Side-chain choices for a minibinder against an ArsR-type protein

The target is an HTH arsR-type domain-containing protein from Hyphomicrobiales, and the binder is a 63-residue helical miniprotein. All structures and effects on binding described here are computed by a structure prediction model, not measured in a laboratory.

Target sequence: MTAHPPLPHPDTERISLSTVLATLGDETRLAIIGELSRCGGLGMTCGQFTDLASKTSITYHVSKLREAGVVNVTPEGTRRRVTLRRDDLDHRFPGFLDSIIASTADLHIDGFEDEPNEPAELSRRNP

Starting binder: NGLSFEEQLEKILDIAPYISWSEFIEPVLEIFKDVETPEDEEEFVQAFIKVRKKFKEIKKAHD

A model of the two together, with the target as the first chain:
């Protein structure tokens, strides 16, 4: 009976630029954004990041991105799917997310293979 | 006083070769404290986008 309630996401109109900027000030969070941008918008589960950092660290970073309005975290059974809030951020701050993503083009979380033409990652979007 | 957000952010670029992205964001947030209106936010975002492009170019050229 210690299950967490669904986590809140700020409405697009409430996305705070200062919180977004602060959230982007971490290399791990930038790498997460970069990986999400290369997944073609279908997102990733937190388990796909934990080979490179502790599960606690990934959970923390994803929580910060969610609270800032950068990502959606959607429960899917016992897993959580993480996707970029691209349309919301583009509406709020035109051009901003694309500038951030462009600067992550060479970033990888070590140990992940970046193969965008492999659809296997896509099977996790809505289990 | 008297500097645009772009000019204030561009001053951080003087140390860009010597700092990480995380270290760059700290002074950015200090400048953000002067943002008060939605119009300020829009100006700040456009300034930040320009300055981030320059930061990336500097880091790429430095490496």
């Amino acid at each position: 009976m210690t299950a967490h309630p669904p986590l809140p996401h700020p409405d697009t109109e409430r996305i705070s630029l200062s919180t977004v900027l602060a959230t982007l000030g971490d290399e791990t969070r930038l790498a997460i954004i970069g990986e999400l941008s290369r997944c073609g918008g279908l997102g990733m589960t937190c388990g796909q990041f934990t080979d490179l950092a502790s599960k606690t660290s990934i959970t923390y970073h994803v929580s910060k991105l969610r609270e800032a309005g950068v990502v959606n975290v959607t429960p899917e059974g016992t897993r959580r799917r993480v996707t970029l809030r691209r349309d919301d951020l583009d509406h709020r701050f035109p051009g901003f997310l694309d500038s951030i993503i462009a600067s992550t083009a060479d970033l990888h979380i070590d140990g992940f293979e970046d193969e965008p033409n492999e659809p296997a990652e896509l099977s996790r979007r809505n289990p | 006083n008297g500097l645009s957000f772009e000019e204030q952010l561009e001053k951080i670029l003087d140390i860009a070769p010597y700092i990480s992205w995380s270290e760059f964001i700290e002074p950015v947030l200090e400048i953000f404290k002067d943002v008060e209106t939605p119009e300020d936010e829009e100006e700040f975002v456009q300034a930040f986008i320009k300055v981030r492009k320059k930061f990336k170019e500097i880091k790429k050229a430095h490496d």

The starting design meets the target with its second and third helices. On helix 2, binder Trp21, Ile25, Leu29 and Phe32 lie along the target stretch from Leu17 to Leu30. On helix 3, binder Phe44, Val45, Phe48 and Ile49 cover a largely nonpolar patch that includes target Leu17, Leu21, Phe96 and Ile100, with binder Glu41, Arg52 and Lys56 on the flanks. Each round mutates the incumbent, the best design so far, and is judged against it.

Round 1. Three binder mutations come together: Ser20 to Ala, Ile25 to Lys and Ile49 to Ala. Loop residue Ser20 grazes target Glu27, Ile25 rests on target Gly25, and Ile49 covers target Gly95, Phe96 and Ser99. The combination is computed to be strongly unfavorable and is dropped. The variant cannot be placed reliably on the target. Lost nonpolar packing is a plausible cause, but no single mutation can be blamed.

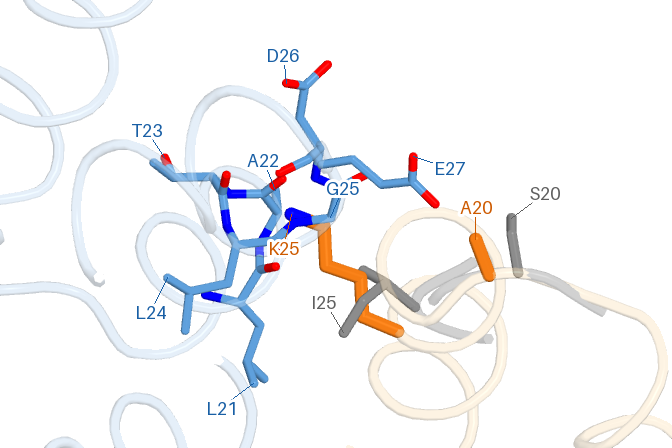
Binder Ile25 to Lys and Ser20 to Ala, laid onto the incumbent's pose near target Gly25 and Glu27, with old side chains gray, new ones orange and target residues blue. Only one of the repeated predictions is pictured each time, with dashes for its possible hydrogen bonds; some don't hold up in repeat predictions, and the text doesn't count them.

Round 2. Binder Ile49 to Asn changes only the helix 3 residue lying over target Gly95, Phe96 and Ser99. The computed effect is unfavorable, so the starting design stays. Asn49 hydrogen-bonds to target Ser99 and the backbone of target Pro94. These bonds apparently do not repay the lost packing, perhaps because an amide must give up bonds to water to form them.

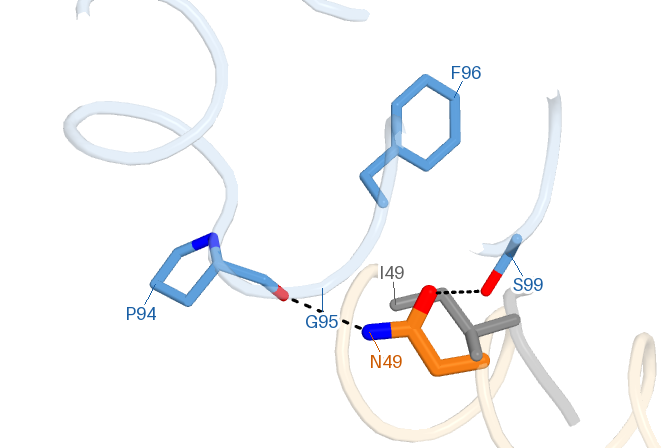
Binder Ile49 to Asn, beside target Pro94, Gly95, Phe96 and Ser99.

Round 3. On helix 3, binder Glu41 to Trp replaces the salt-bridge partner of target Arg92. This is computed to be highly unfavorable, and Glu41 is kept. No dependable pose emerges. Tryptophan cannot supply the negative charge and is much bulkier, and either difference could be responsible.

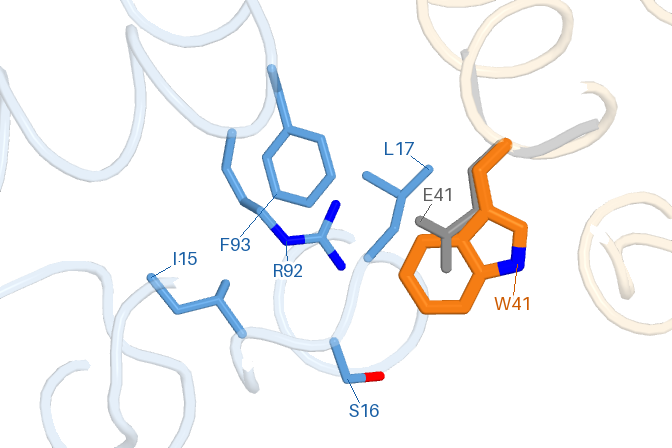
Binder Glu41 to Trp, laid onto the incumbent's pose near target Leu17, Arg92 and Phe93.

Round 4. Binder Ile25 to Arg alters the helix 2 residue resting on target Gly25. The mutation is computed to be unfavorable by a wide margin, leaving the incumbent in place. The binder's position becomes uncertain. Glycine lets a neighboring helix approach closely, so a long, charged side chain here probably has little room and little access to water.

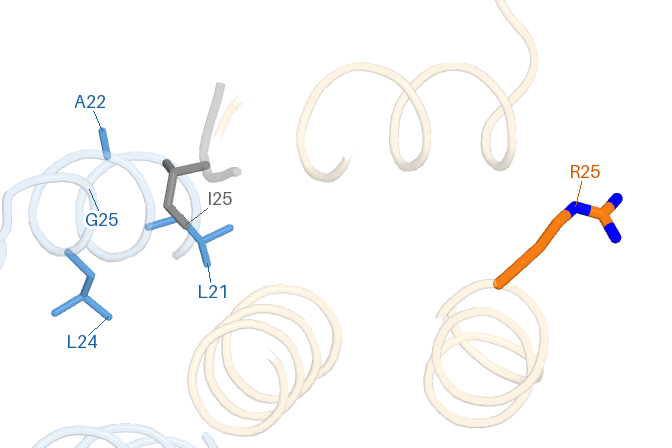
Binder Ile25 to Arg, laid onto the incumbent's pose near target Leu21, Leu24 and Gly25.

Round 5. Binder Lys56 to Thr shortens a side chain late in helix 3 that leans on target Ser103. It is computed to be favorable, and the variant becomes the incumbent. Thr56 only brushes target Ala102 and Ser103. Elsewhere, binder Arg52 gains packing against target Ser99, while binder Trp21 loses its hydrogen bond to the backbone of target Leu24. The contacts offer no clear explanation, though a compact residue may be easier to accommodate than a flexible lysine.

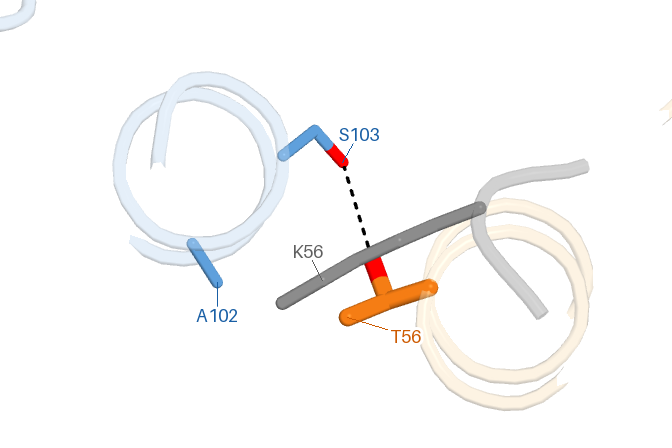
Binder Lys56 to Thr, with target Ala102 and Ser103.

Round 6. One helical turn away comes binder Arg52 to Asn. The arginine lies against target Ser99 and Ser103 and hydrogen-bonds to the Ser99 backbone. The change is computed to be strongly favorable and is carried forward. Asn52 keeps the backbone bond and adds hydrogen bonds to the side chains of those serines, suggesting that a short amide matches their hydroxyls well. The rest of the interface also adjusts: binder Trp21 regains its bond to target Leu24, binder Gln46 bonds to target Pro94, and binder Thr56 reaches target Leu107, although helix 2 gives up some packing.

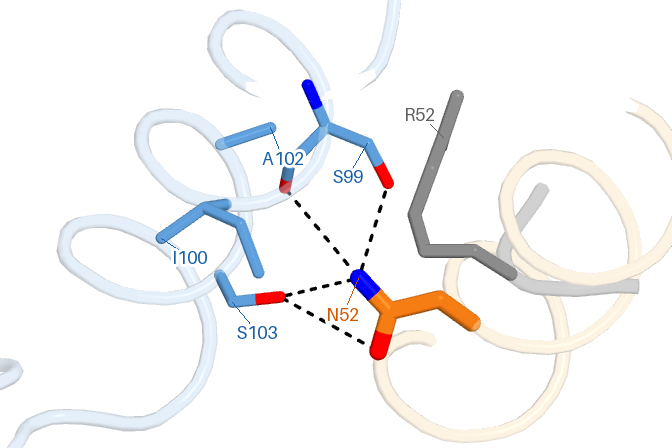
Binder Arg52 to Asn, facing target Ser99, Ile100, Ala102 and Ser103.

Round 7. Binder Phe32 to Leu removes an aromatic ring on helix 2 that touches target Leu17 and Ser18. The result is computed to be neutral, and Phe32 remains. Leu32 reaches the same target residues, so a ring does not seem necessary to cover this spot.

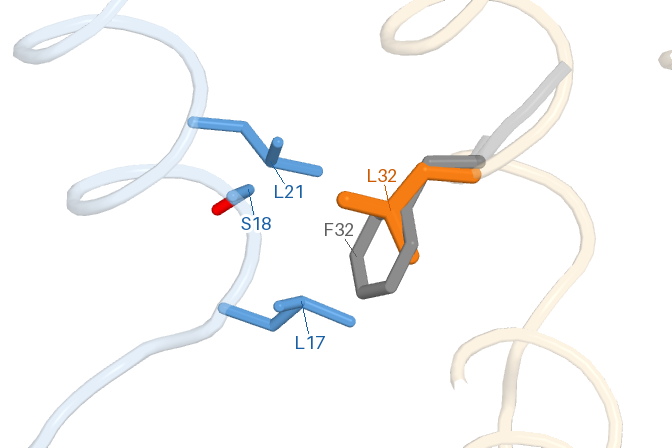
Binder Phe32 to Leu, next to target Leu17, Ser18 and Leu21.

Round 8. Binder Gln46 to Ser shortens the helix 3 residue that hydrogen-bonds to the backbone of target Pro94. Predicted binding is essentially unchanged, and the incumbent stands. Ser46 makes no lasting contact with the target. The glutamine's bond therefore seems to be worth little, as is common when water can serve equally well as a partner.

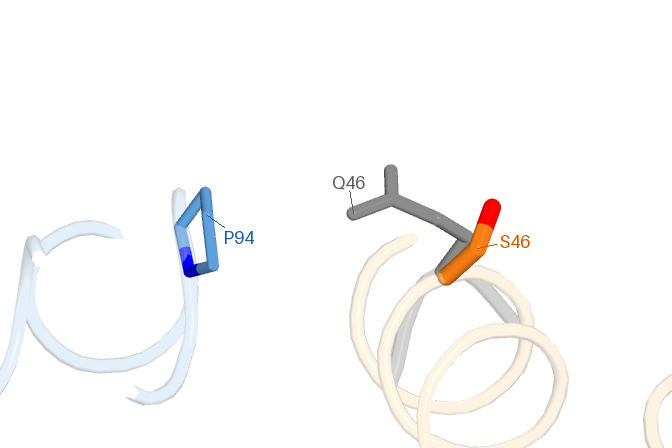
Binder Gln46 to Ser, with target Pro94.

Round 9. Binder Thr56 to Met lengthens a side chain that now sits against target Asp106 and Leu107. The substitution is computed to be unfavorable, and threonine stays. Met56 keeps these neighbors and adds target Ser103, so touching more of the target is no guarantee of improvement. Since lysine also ranks below threonine, the position appears to prefer a short side chain to a long, flexible one.

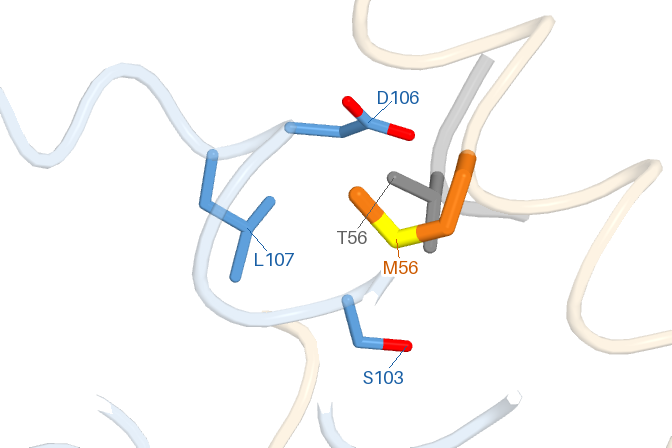
Binder Thr56 to Met, beside target Ser103, Asp106 and Leu107.

Round 10. Binder Ile49 to Leu puts an isomer in place of the residue covering target Gly95, Phe96 and Ser99. Computed to be unfavorable, it is set aside. Leu49 retains only target Gly95, and binder Trp21 and Gln46 lose their hydrogen bonds to the target backbone. Together with the asparagine result, this suggests that the patch needs isoleucine's particular shape as well as its nonpolar character.

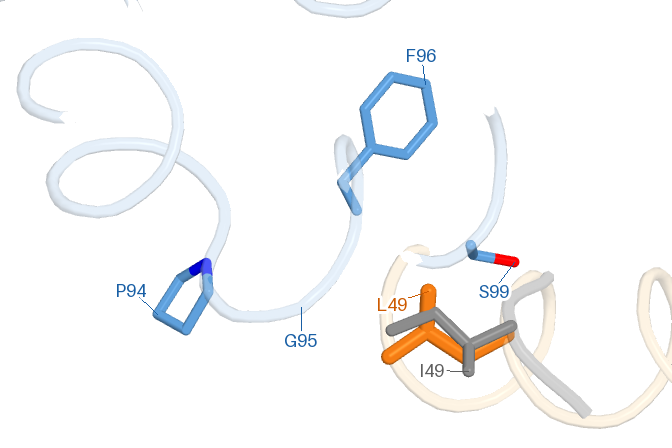
Binder Ile49 to Leu, near target Pro94, Gly95, Phe96 and Ser99.

Round 11. Binder Trp21 to Val changes a helix 2 residue that bonds to the backbone of target Leu24 and contacts target Gly25, Leu30, Ile100, Ser103 and Leu107. The outcome is computed to be unfavorable, so Trp21 is retained. Val21 reaches only target Leu30 and Ser103, with mixed gains and losses elsewhere. Valine is probably too small to span the target helices as the indole ring does.

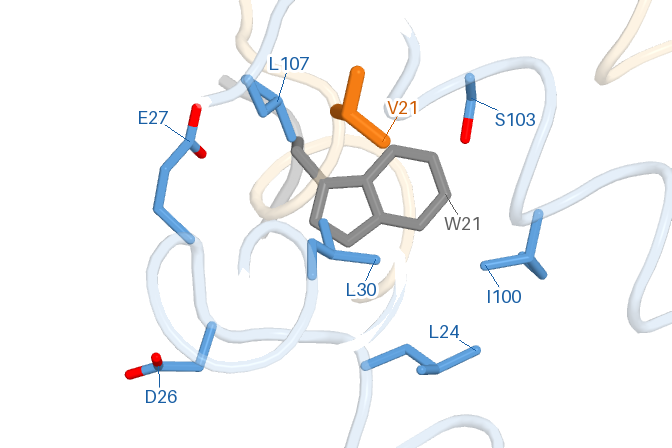
Binder Trp21 to Val, among target Leu24, Leu30, Ile100, Ser103 and Leu107.

Round 12. Three binder mutations come together: Ser20 to Arg, Phe32 to Tyr and Asp63 to Gln. Ser20 skims target Glu27, Phe32 lies on target Leu17 and Ser18, and the terminal Asp63 just reaches target His108. The set is computed to be favorable, and all three enter the incumbent. Arg20 settles against target Glu27, Tyr32 keeps the phenylalanine's partners, and Gln63 lightly touches target Asp106, Leu107 and His108. Binder Ser22 gains contact with target Gly25 and Asp26, while binder Trp21 trades its bond to target Leu24 for packing. Better charge matching near the target's acidic residues may help, but this round cannot assign credit to any one mutation.

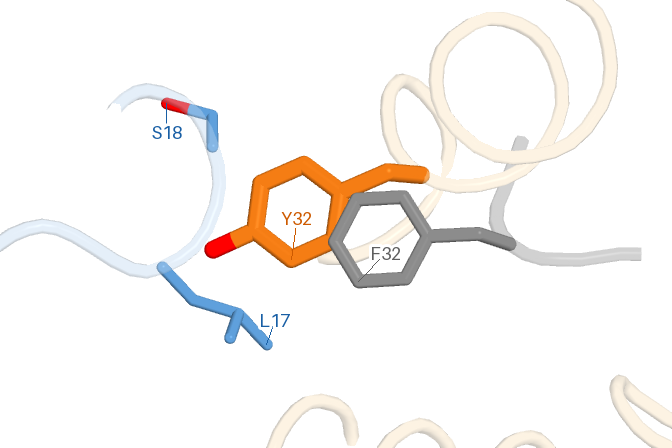
Binder Phe32 to Tyr, with target Leu17 and Ser18.

Round 13. Binder Trp21 to Ile replaces the ring now nestled among target Leu24, Leu30, Ile100, Ser103 and Leu107. This is computed to be unfavorable and is not adopted. Like valine, isoleucine touches only target Leu30 and Ser103. Binder Asn52 and Thr56 also lose their hydrogen bonds to target Ser103. The likely lesson is that a branched aliphatic group cannot match tryptophan's reach.

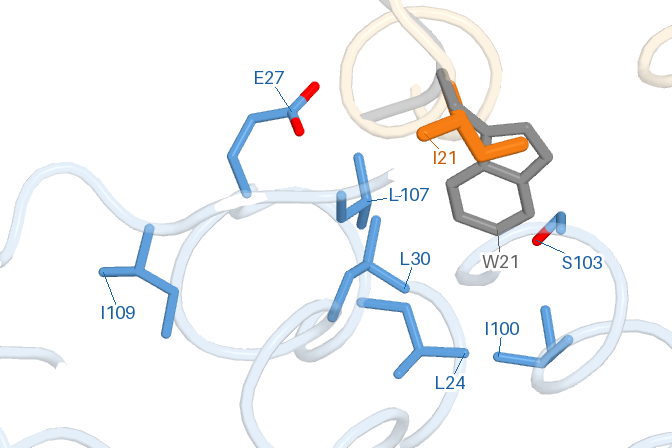
Binder Trp21 to Ile, among target Leu24, Leu30, Ile100, Ser103 and Leu107.

Round 14. Binder Ile25 to Val trims one carbon from a residue touching target Leu21, Leu24 and Gly25. The computed effect is negligible, and Ile25 stays. Val25 loses target Leu21 but still covers target Leu24 and Gly25. Set beside the arginine result, this implies that being compact and nonpolar matters more here than exact size.

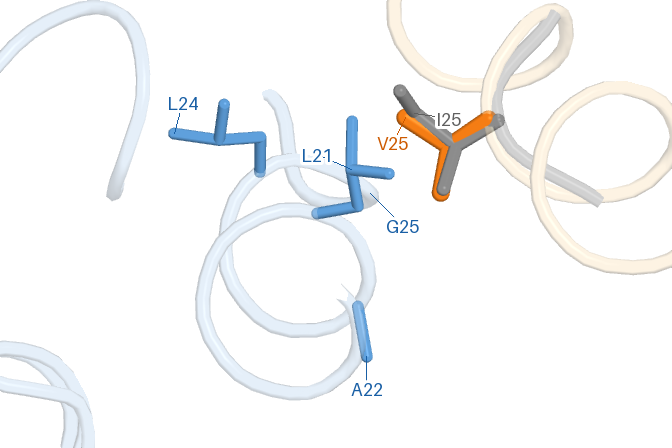
Binder Ile25 to Val, opposite target Leu21, Ala22, Leu24 and Gly25.

Round 15. Binder Arg20 to Met removes the positive charge from the loop residue lying against target Glu27. The variant is computed to be on a par with the incumbent, which is kept. Met20 rests on the same glutamate. A charge pair thus seems unnecessary here, which cautions against crediting round 12 to arginine's charge.

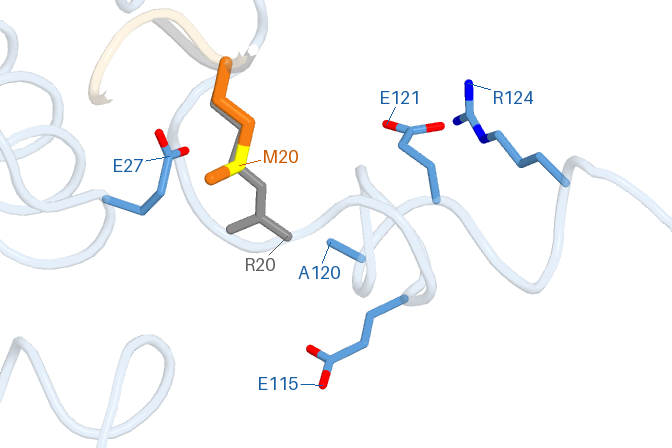
Binder Arg20 to Met, with target Glu27, Glu115, Glu121 and Arg124.

Round 16. Three binder mutations come together: Arg20 to Trp, Phe48 to Gln and Ile49 to Tyr. Arg20 contacts target Glu27, Phe48 sits among target Leu21, Phe96 and Ile100, and Ile49 covers target Gly95, Phe96 and Ser99. Together they are computed to be strongly unfavorable and are discarded. No trustworthy arrangement of the complex is found. A polar group and a bulky ring in the middle of the nonpolar face could each disrupt it, but their effects cannot be separated from that of the loop mutation.

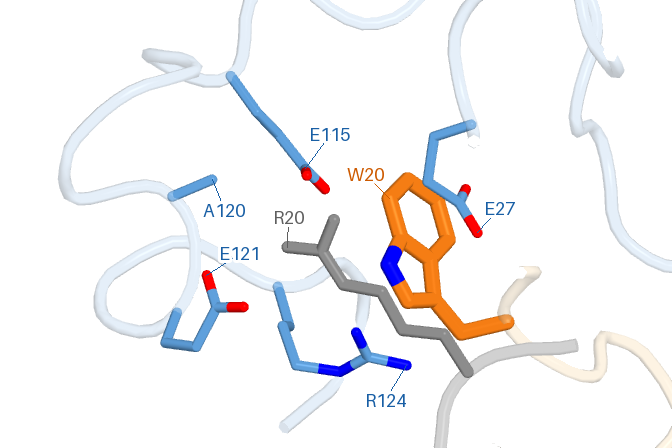
Binder Arg20 to Trp, laid onto the incumbent's pose near target Glu27, Glu115, Glu121 and Arg124.

Round 17. Binder Gln63 to Leu changes the chain's terminal residue, which has only glancing contact with target Asp106, Leu107 and His108. It is computed to be neutral, and Gln63 remains. Leu63 lies against target Leu107, while binder Glu57 comes close to the like-charged target Asp106. The packing and repulsion may cancel, or the chain end may simply matter little.

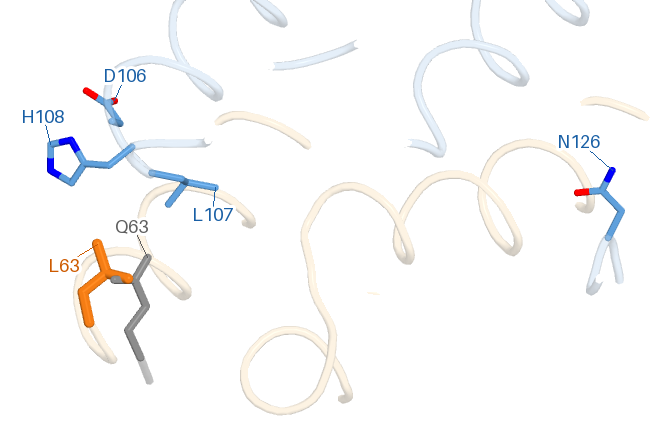
Binder Gln63 to Leu, near target Asp106, Leu107 and His108.

The best design overall is the incumbent from round 12, which is computed to be far more favorable than the start. It carries the binder mutations Ser20 to Arg, Phe32 to Tyr, Arg52 to Asn, Lys56 to Thr and Asp63 to Gln, and its complex is predicted with confidence.

Final binder: NGLSFEEQLEKILDIAPYIRWSEFIEPVLEIYKDVETPEDEEEFVQAFIKVNKKFTEIKKAHQ

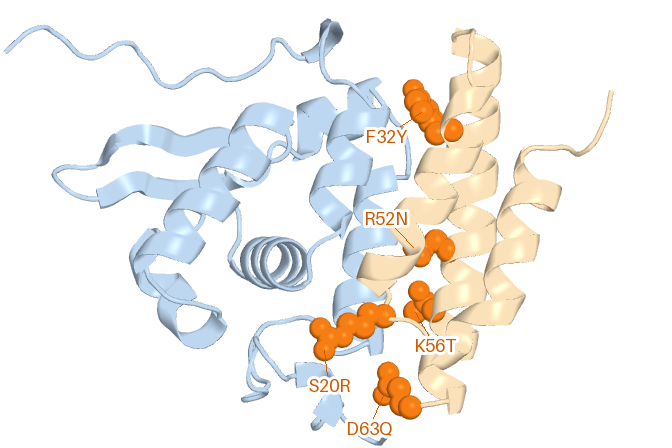
The whole final complex, with the target pale blue, the binder pale orange and the side chains that differ from the start as orange spheres.

Against this target, the predictions favor a closely fitted nonpolar center. Binder position 21 is best served by tryptophan, which bridges from target Leu24 and Leu30 to target Ile100 and Leu107. Binder position 25 takes isoleucine or valine over target Gly25, and position 49 prefers isoleucine over target Gly95, Phe96 and Ser99. Binder Leu29, Phe44, Val45 and Phe48 fill out this face, though none is tested alone.

Around that center, the predictions favor well-matched polar groups: binder Asn52 for target Ser99 and Ser103, a compact Thr56 beside it, and binder Glu41 opposite target Arg92. Binder positions 20, 32, 46 and 63 appear more tolerant. The changes to avoid, because each lowers predicted binding, are smaller aliphatic residues at binder position 21, arginine at 25, tryptophan at 41, a polar or differently branched residue at 49, and long, flexible side chains at 52 and 56.